# Recognition of a clostridial hemerythrin domain protein by a minibinder

The starting design was a helical minibinder of 68 residues, set against a hemerythrin domain-containing protein from Clostridium.

Target sequence: MDAIDLMMDEHKYILRGLKLFKKLSVEILNSNTVDFVSFEKMILFVRNYADKHHHNKEEVVLFKKMETQLGQNMVKGPLSGMYIEHDLGRQHITLLEEALLRVKNGDLDSRVDIIANSVCYADLLTRHIDKEDKLIYTFARRALSQVDMEDVNVSCENIELEATKNQLQKEYISVLEELEKKYLD

Starting design: RKLTIVEIFQLRVSEFLKVKAKFPEEEKKELAKDFEGLFDLTLDGFEDVITPEELEEVMEIKALIRAN

The two are predicted to dock like this:
Amino acid sequence: MDAIDLMMDEHKYILRGLKLFKKLSVEILNSNTVDFVSFEKMILFVRNYADKHHHNKEEVVLFKKMETQLGQNMVKGPLSGMYIEHDLGRQHITLLEEALLRVKNGDLDSRVDIIANSVCYADLLTRHIDKEDKLIYTFARRALSQVDMEDVNVSCENIELEATKNQLQKEYISVLEELEKKYLD
Amino acid sequence: RKLTIVEIFQLRVSEFLKVKAKFPEEEKKELAKDFEGLFDLTLDGFEDVITPEELEEVMEIKALIRAN
Repeated sequence: MDAIDLMMDEHKYILRGLKLFKKLSVEILNSNTVDFVSFEKMILFVRNYADKHHHNKEEVVLFKKMETQLGQNMVKGPLSGMYIEHDLGRQHITLLEEALLRVKNGDLDSRVDIIANSVCYADLLTRHIDKEDKLIYTFARRALSQVDMEDVNVSCENIELEATKNQLQKEYISVLEELEKKYLD
Repeated sequence: RKLTIVEIFQLRVSEFLKVKAKFPEEEKKELAKDFEGLFDLTLDGFEDVITPEELEEVMEIKALIRAN
């Protein structure tokens, strides 16, 4: 399994988390209550698995290799869009966290901001992943030389081994399974 | 100086064509198809500011991606 296959598999876990954000938001609409613990678990999933682990491999390894080896001007437009969408995703999670705190402190009208940022994050990342799977990763796999692709594979493998030593994947996949059992069963 | 929208796409396609020239002939079609996807993704980012005249020129530049 090469690094691109690994990152496409990681997208499958992230998409499961995006569905959970929508389910948590629907539960607010149905019950008028916020499951703070589950939202907080999802924020940790996003920050540690989707962002620090997954997006970091994209930005530091794959996109960097594309920029250095394929011509800065050729890939700058598409990759700048991906970096911006990563940052917009981070902004939605920050706003979600702040809205959760306001609701905890009695500002129940801020439940609209919990829903808005959760759903906007899910919609943004769904389209973002589709662009990466269908366009960015496809071009990278074809255009990068065998040597450059192997460098990407080795770098991503080393990151993966370190995360596995820290139980990162197991921990956050377990969070998905827990919440899916609660909200999708 | 700042590049115009047309010059941005000219530069990107010019760099792609240098890469394509180094590929085996039988692989060029798929490489170009993949790059057209990236071209279209970038072009979507200019949707709100591109003039009809610029878009016409950019579409002529896009045609070069598949040209031999």

The binder laid its first two helices against a mostly helical site. Helix 1 met target N73 and M74, and the following loop reached target A143. Helix 2 crossed target M74, P78, L135, I136 and F139, with K131 at one end and R142 at the other. All structures and outcomes described here came from a prediction model and may differ from what an experiment would find.

Mutant 1. The changes were L to F at position 31 and T to M at position 42, both in helix 2. L31 had rested on target F139, R142 and A143, while T42 only grazed target G77 and P78. Predicted binding was about the same, and the starting design was kept. F31 had the same partners as leucine and M42 settled against P78, but binder R12 and E30 lost their hold on target M74 and R142. Gains and losses may have cancelled.

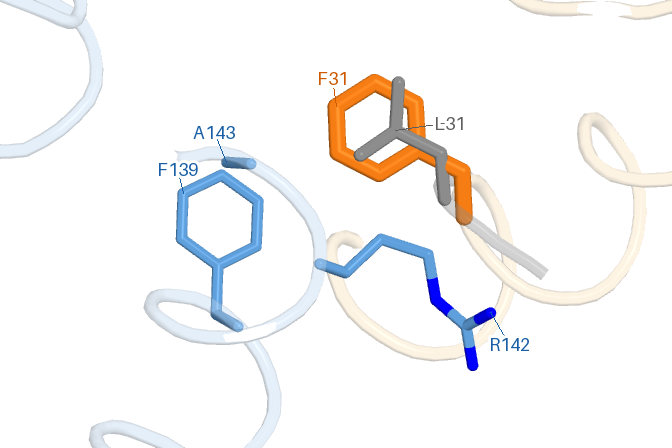
L to F at position 31 beside target F139, R142 and A143, with the old side chain gray, the new one orange and target residues blue. Each close-up shows one of several predicted models, with close polar atoms joined by dashes; the text counts only contacts that most of the models share.

Mutant 2. V to I at position 19, in helix 1, was paired with L to R at position 38, in helix 2. V19 had touched target M74, and L38 had sat among target P78, L135, I136 and F139. The mutant was predicted to bind worse and was dropped. It could not be placed reliably on the target. Burying a charge among nonpolar side chains is costly, which made arginine a plausible cause, although the bulkier isoleucine could have contributed.

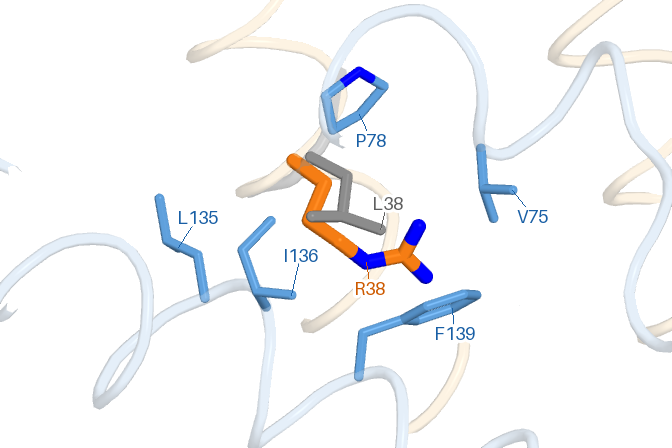
L to R at position 38, overlaid on the earlier design's pose, with target V75, P78, L135, I136 and F139.

Mutant 3. The same positions received V to T at position 19 and L to A at position 38, replacing the valine beside target M74 and the leucine in the target's nonpolar patch. Predicted binding was far weaker, and neither change was kept. Again no dependable arrangement emerged. Threonine adds a hydroxyl and alanine removes most of a side chain, so either could have reduced hydrophobic burial.

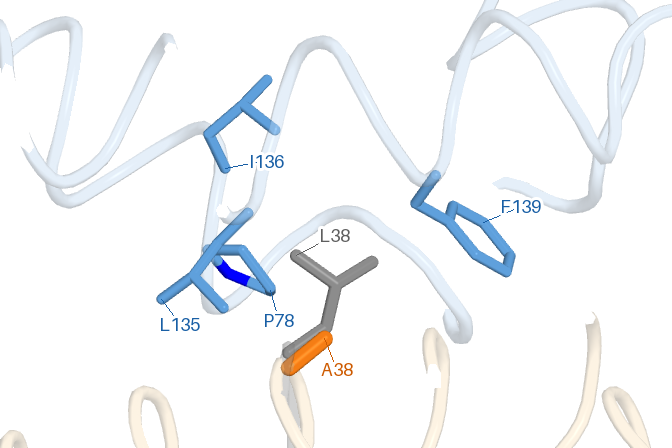
L to A at position 38, overlaid on the earlier design's pose, with target P78, L135, I136 and F139.

Mutant 4. The only change was F to Y at position 23, in the loop, where phenylalanine had leaned on target A143. The modelled interaction was essentially unchanged, so the starting design remained. Y23 kept that contact and added hydrogen bonds to the backbone of target R142 and A143. Such bonds replace bonds to water, which may be why they brought no clear gain.

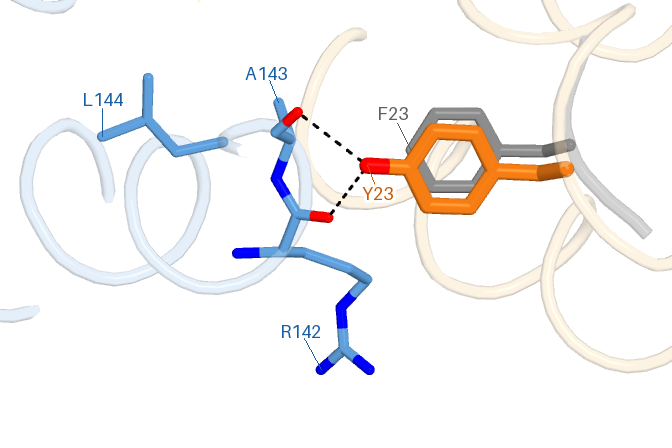
F to Y at position 23, with target R142, A143 and L144.

Mutant 5. Helix 2 received E to I at position 30 and F to M at position 35. E30 had lain along target R142, and F35 had spanned target M74 and F139. This pair was computed to be highly unfavorable and was discarded. The binder's placement was too uncertain to read contacts from. Losing a rigid ring between two hydrophobic partners could have mattered, as could putting a branched nonpolar residue beside an arginine.

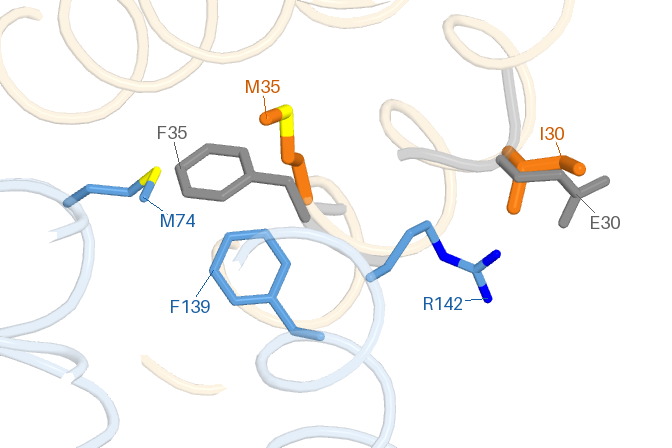
F to M at position 35 and E to I at position 30, with target M74, F139 and R142.

Mutant 6. The change was E to G at position 26, early in helix 2, where glutamate had made no lasting contact with the target. The mutant was predicted to bind far more tightly and became the best design so far. G26 also stayed clear of the target, although binder T42 now rested on target P78. The contacts hardly explained so large an effect. Glycine may have let the neighboring loop and helix settle differently.

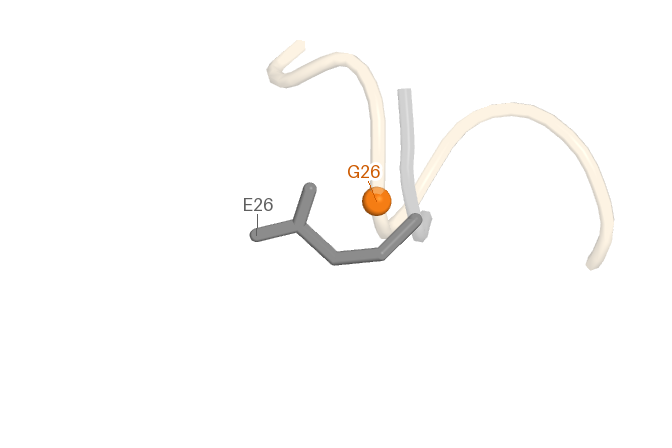
E to G at position 26, with no target residue near enough to be drawn.

Mutant 7. On this background came E to M at position 30, replacing the glutamate alongside target R142. The modelled interaction got much weaker, and mutant 6 stayed the best design so far. No trustworthy complex was obtained, leaving the cause uncertain. A long nonpolar side chain may have been ill suited to this charged edge of the site.

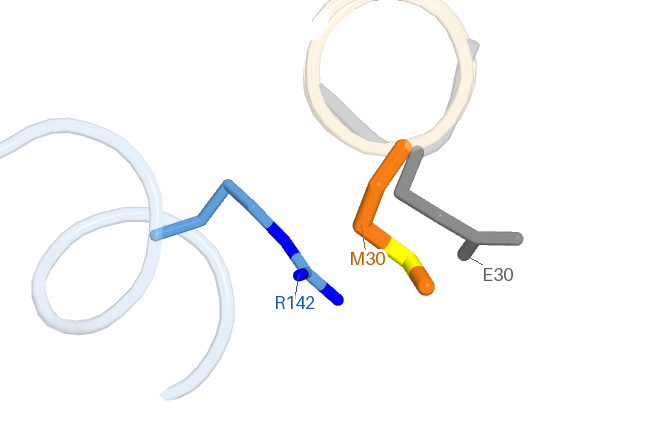
E to M at position 30, overlaid on the earlier design's pose, with target R142.

Mutant 8. The loop received F to L at position 23, whose ring by then touched both target R142 and A143. The mutant was predicted to bind much worse and was set aside. L23 only brushed R142. New contacts of binder E15 with target G71, and of binder F16 and L31 with target F139, did not compensate. Since tyrosine had been tolerated, the position probably needed the reach and flat face of an aromatic ring.

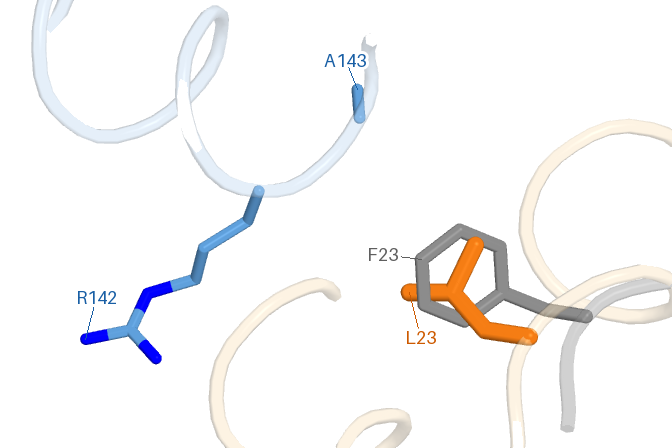
F to L at position 23, with target R142 and A143.

Mutant 9. The change was L to A at position 41, where helix 2 met target K131 and L135. Predicted binding was much weaker, and leucine was retained. A41 scarcely reached L135 and no longer met K131. Leucine had probably covered this end of the hydrophobic patch, including the nonpolar stem of the lysine, which a methyl group was too short to do.

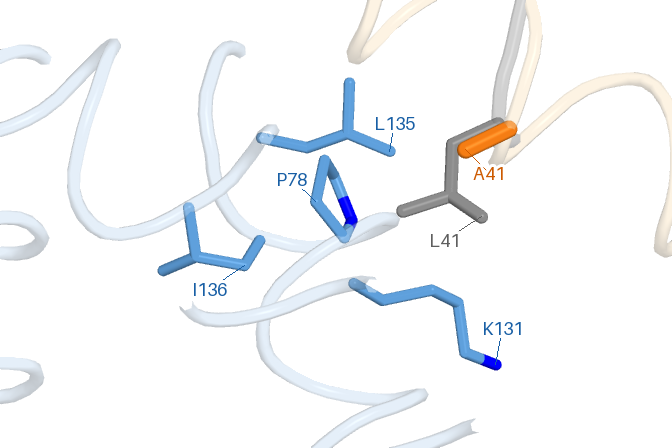
L to A at position 41, with target P78, K131, L135 and I136.

Mutant 10. F to Y at position 23 was combined with G to P at position 37. F23 had lain against target R142 and A143, and G37, within helix 2, had skimmed target L135. The combination was computed to be very unfavorable and was not kept. Its position on the target was unresolved. Tyrosine alone had been neutral in the starting design, so proline was the likelier cause. Lacking a backbone NH, it could have kinked the helix that carried much of the interface.

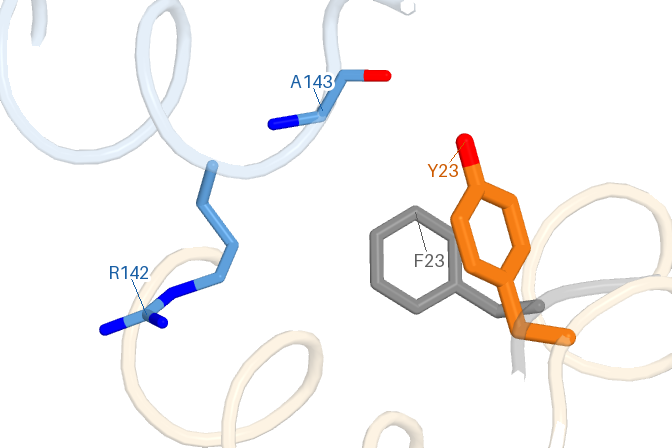
F to Y at position 23, overlaid on the earlier design's pose, with target R142 and A143.

Mutant 11. The changes were L to P at position 3, in the N-terminal loop, and I to K at position 8, in helix 1. Neither old residue had consistently touched the target. The mutant was predicted to bind better and replaced mutant 6 as the best design so far. The new residues also made no steady contact, so the interface offered no explanation. A stiffer terminus or a more polar surface might have helped, but the two changes were not separated.

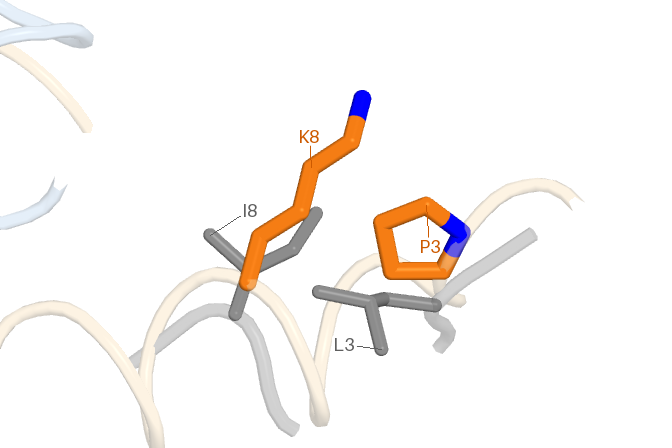
L to P at position 3 and I to K at position 8, with no target residue close enough to show.

Mutant 12. E to S at position 15 accompanied D to Q at position 34. In helix 1, E15 had hydrogen-bonded to target N73 and to the backbone of N73 and M74. In helix 2, D34 had touched target F139 and formed a salt bridge with target R142. The modelled interaction got far weaker, and both changes were dropped. S15 still touched N73 and M74 but made no hydrogen bonds to them. Q34 reached target T138 and kept F139, with a neutral hydrogen bond to R142 replacing the salt bridge. Binder L31 gained F139, while binder R12 left M74. Either weakened polar anchor could have accounted for the result.

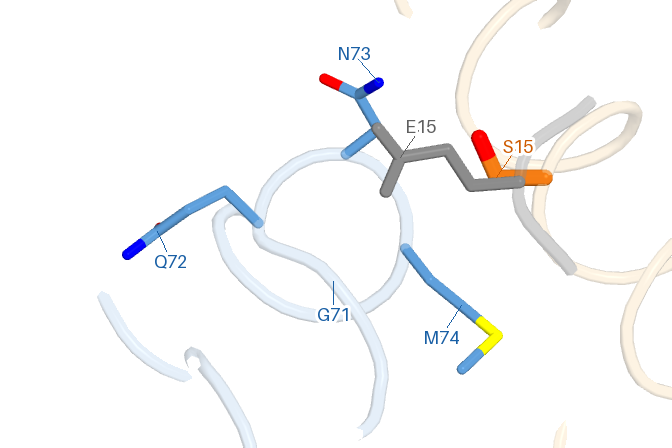
E to S at position 15, with target G71, Q72, N73 and M74.

Mutant 13. The changes were R to M at position 12, in helix 1, and E to A at position 30. R12 had lain against target M74, and E30 against target R142. Predicted binding was stronger, and this became the best design so far. M12 touched target P78 as well as M74, while A30 still reached R142. Methionine plausibly suited those nonpolar partners better than arginine, although this mutant alone could not assign the credit.

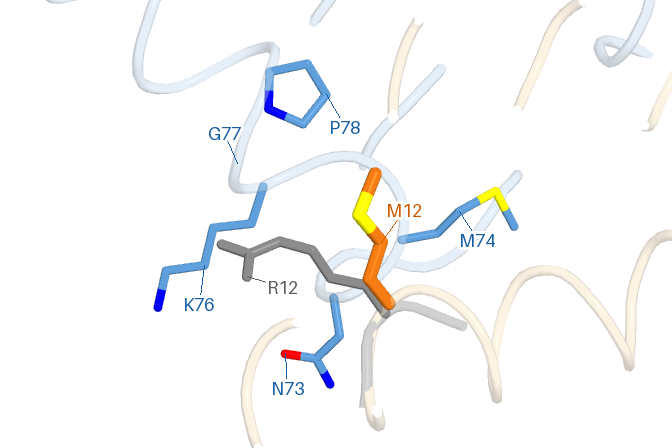
R to M at position 12, with target N73, M74, K76, G77 and P78.

Mutant 14. A to D at position 30, beside target R142, was joined by L to F at position 38, which had touched target P78, L135, I136 and F139. The mutant was predicted to bind more weakly and was not carried forward. D30 met R142 without a salt bridge. F38 reached target M66 and V75 but lost L135. Binder D34 gained target T138 and binder L41 gained I136, while binder F23 lost R142. The larger ring may have shifted the binder, giving more partners but a poorer fit.

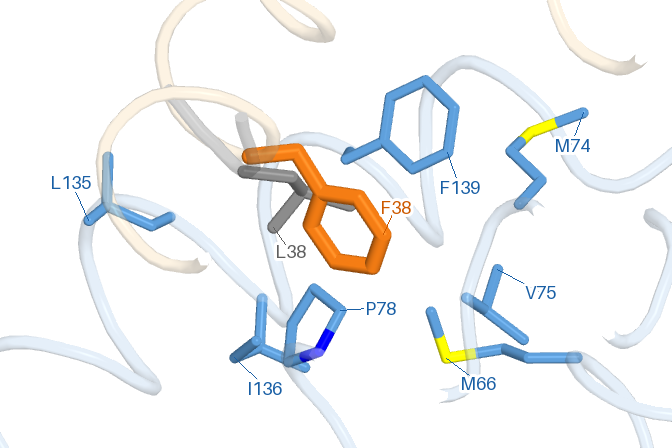
L to F at position 38, with target M66, V75, P78, L135, I136 and F139.

Mutant 15. A to D at position 30, next to target R142, was now paired with L to Q at position 64, a helix 3 residue with no steady target contact. Predicted binding hardly moved, and mutant 13 remained the best design so far. D30 formed a salt bridge with R142, and Q64 stayed off the target. Aspartate thus appeared tolerable, which pointed to phenylalanine as the likelier problem in mutant 14.

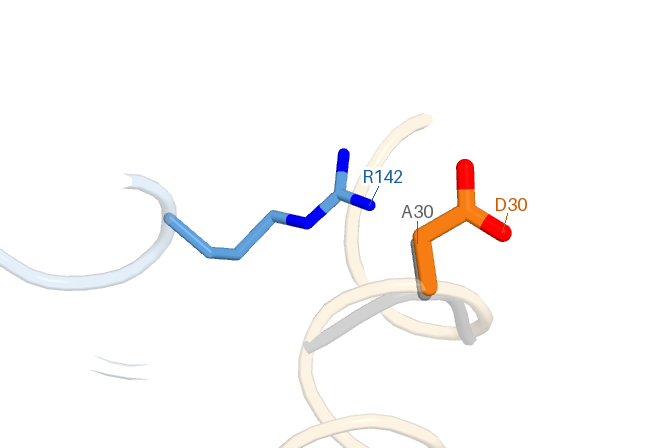
A to D at position 30, with target R142.

Mutant 16. A to E at position 30 restored the original residue in place of the alanine touching target R142. The change was computed to be roughly neutral and was not adopted. E30 formed a salt bridge with R142, while binder D34 lost its packing against that arginine, so the two acids may have competed for it. With alanine and glutamate about equivalent here, the gain in mutant 13 most likely came from M12.

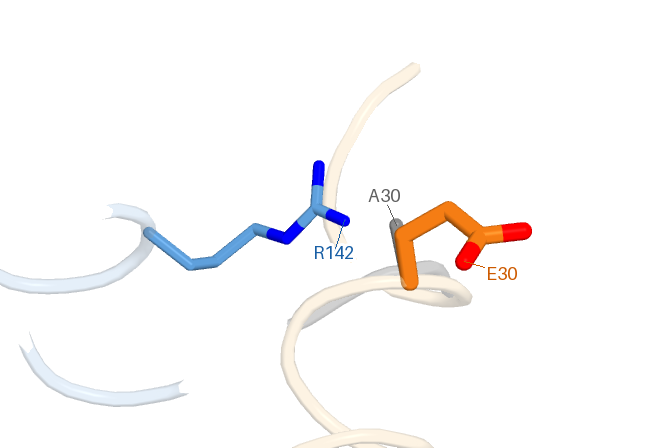
A to E at position 30, with target R142.

Mutant 17. L to I at position 11, in helix 1, was combined with L to F at position 38. L11 had rested on target N73, and L38 in the patch around target I136. The mutant was predicted to bind far worse and was discarded. I11 kept N73, and F38 again traded L135 for target M66 and V75. Binder D34 gained target T138 and binder L41 gained P78 and I136, but binder E15 lost its hydrogen bonds to target N73 and M74. That loss may explain why the drop exceeded that of mutant 14, though isoleucine was never tested alone.

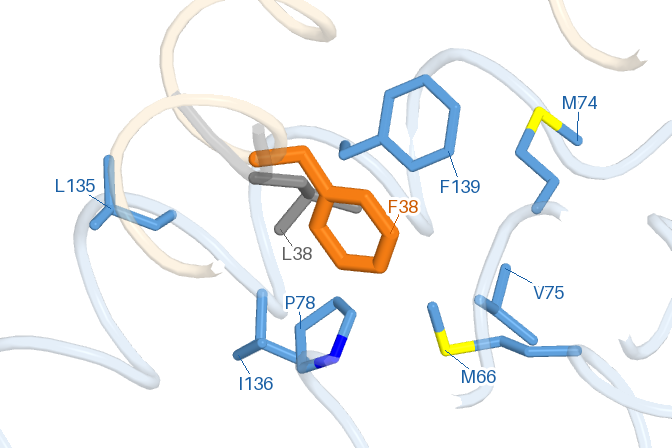
L to F at position 38, with target M66, M74, V75, P78, L135, I136 and F139.

Mutant 18. The changes were F to K at position 16, in helix 1, and L to Y at position 31. F16 had covered target M74, and L31 had touched target R142 and A143. Predicted binding was far weaker, and neither was kept. The model gave no reliable placement. Lysine put a charge beside the methionine, and tyrosine brought bulk and a hydroxyl. Phenylalanine at position 31 had seemed acceptable in mutant 1, making lysine somewhat the stronger suspect.

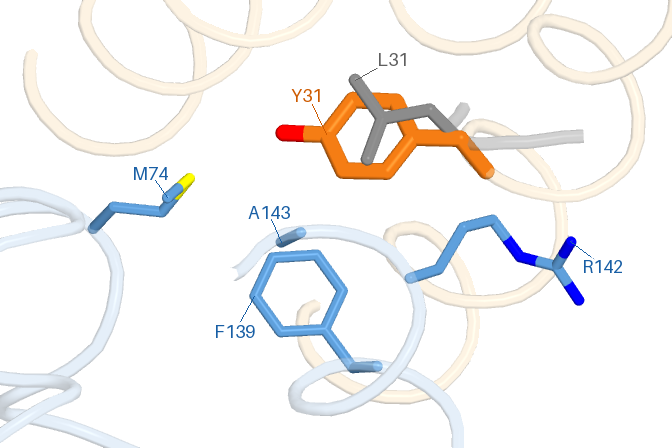
L to Y at position 31, with target M74, F139, R142 and A143.

The best design overall was mutant 13, which had a confidently modelled interface and was predicted to bind far better than the starting design. It carried P3, K8, M12, G26 and A30.

Final design: RKPTIVEKFQLMVSEFLKVKAKFPEGEKKALAKDFEGLFDLTLDGFEDVITPEELEEVMEIKALIRAN

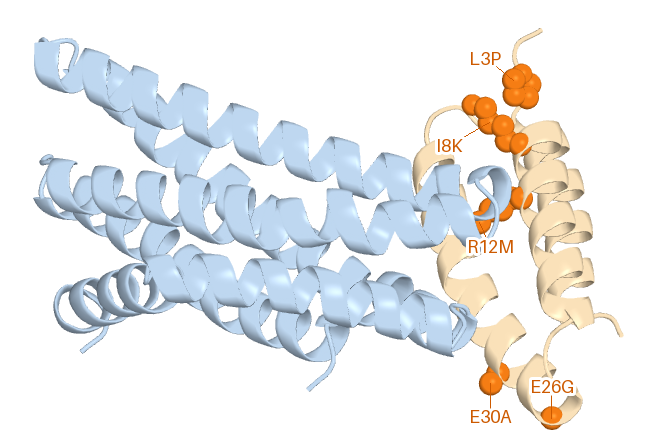
The whole final complex, with the target pale blue, the binder pale orange and side chains differing from the start as orange spheres.

The predictions favored a hydrophobic center with polar anchors on either side. Binder M12, F16, V19 and F35 surrounded target M74, and binder L38 and L41 covered the patch around target L135. Position 41 needed more than alanine, and leucine fared best at position 38, although its alternatives were tested only in pairs. Position 23 wanted an aromatic ring near target R142 and A143, beside a hydrophobic residue at position 31. The best design kept binder E15 hydrogen-bonded to target N73 and M74, and binder D34 paired with target R142. Position 30 accepted alanine or an acid, with no clear reward for another salt bridge. Away from the interface, the predictions favored glycine at position 26, and P3 together with K8. They argued against methionine at position 30 and, less directly, against charges in the hydrophobic center, extra bulk at position 38 and proline within helix 2.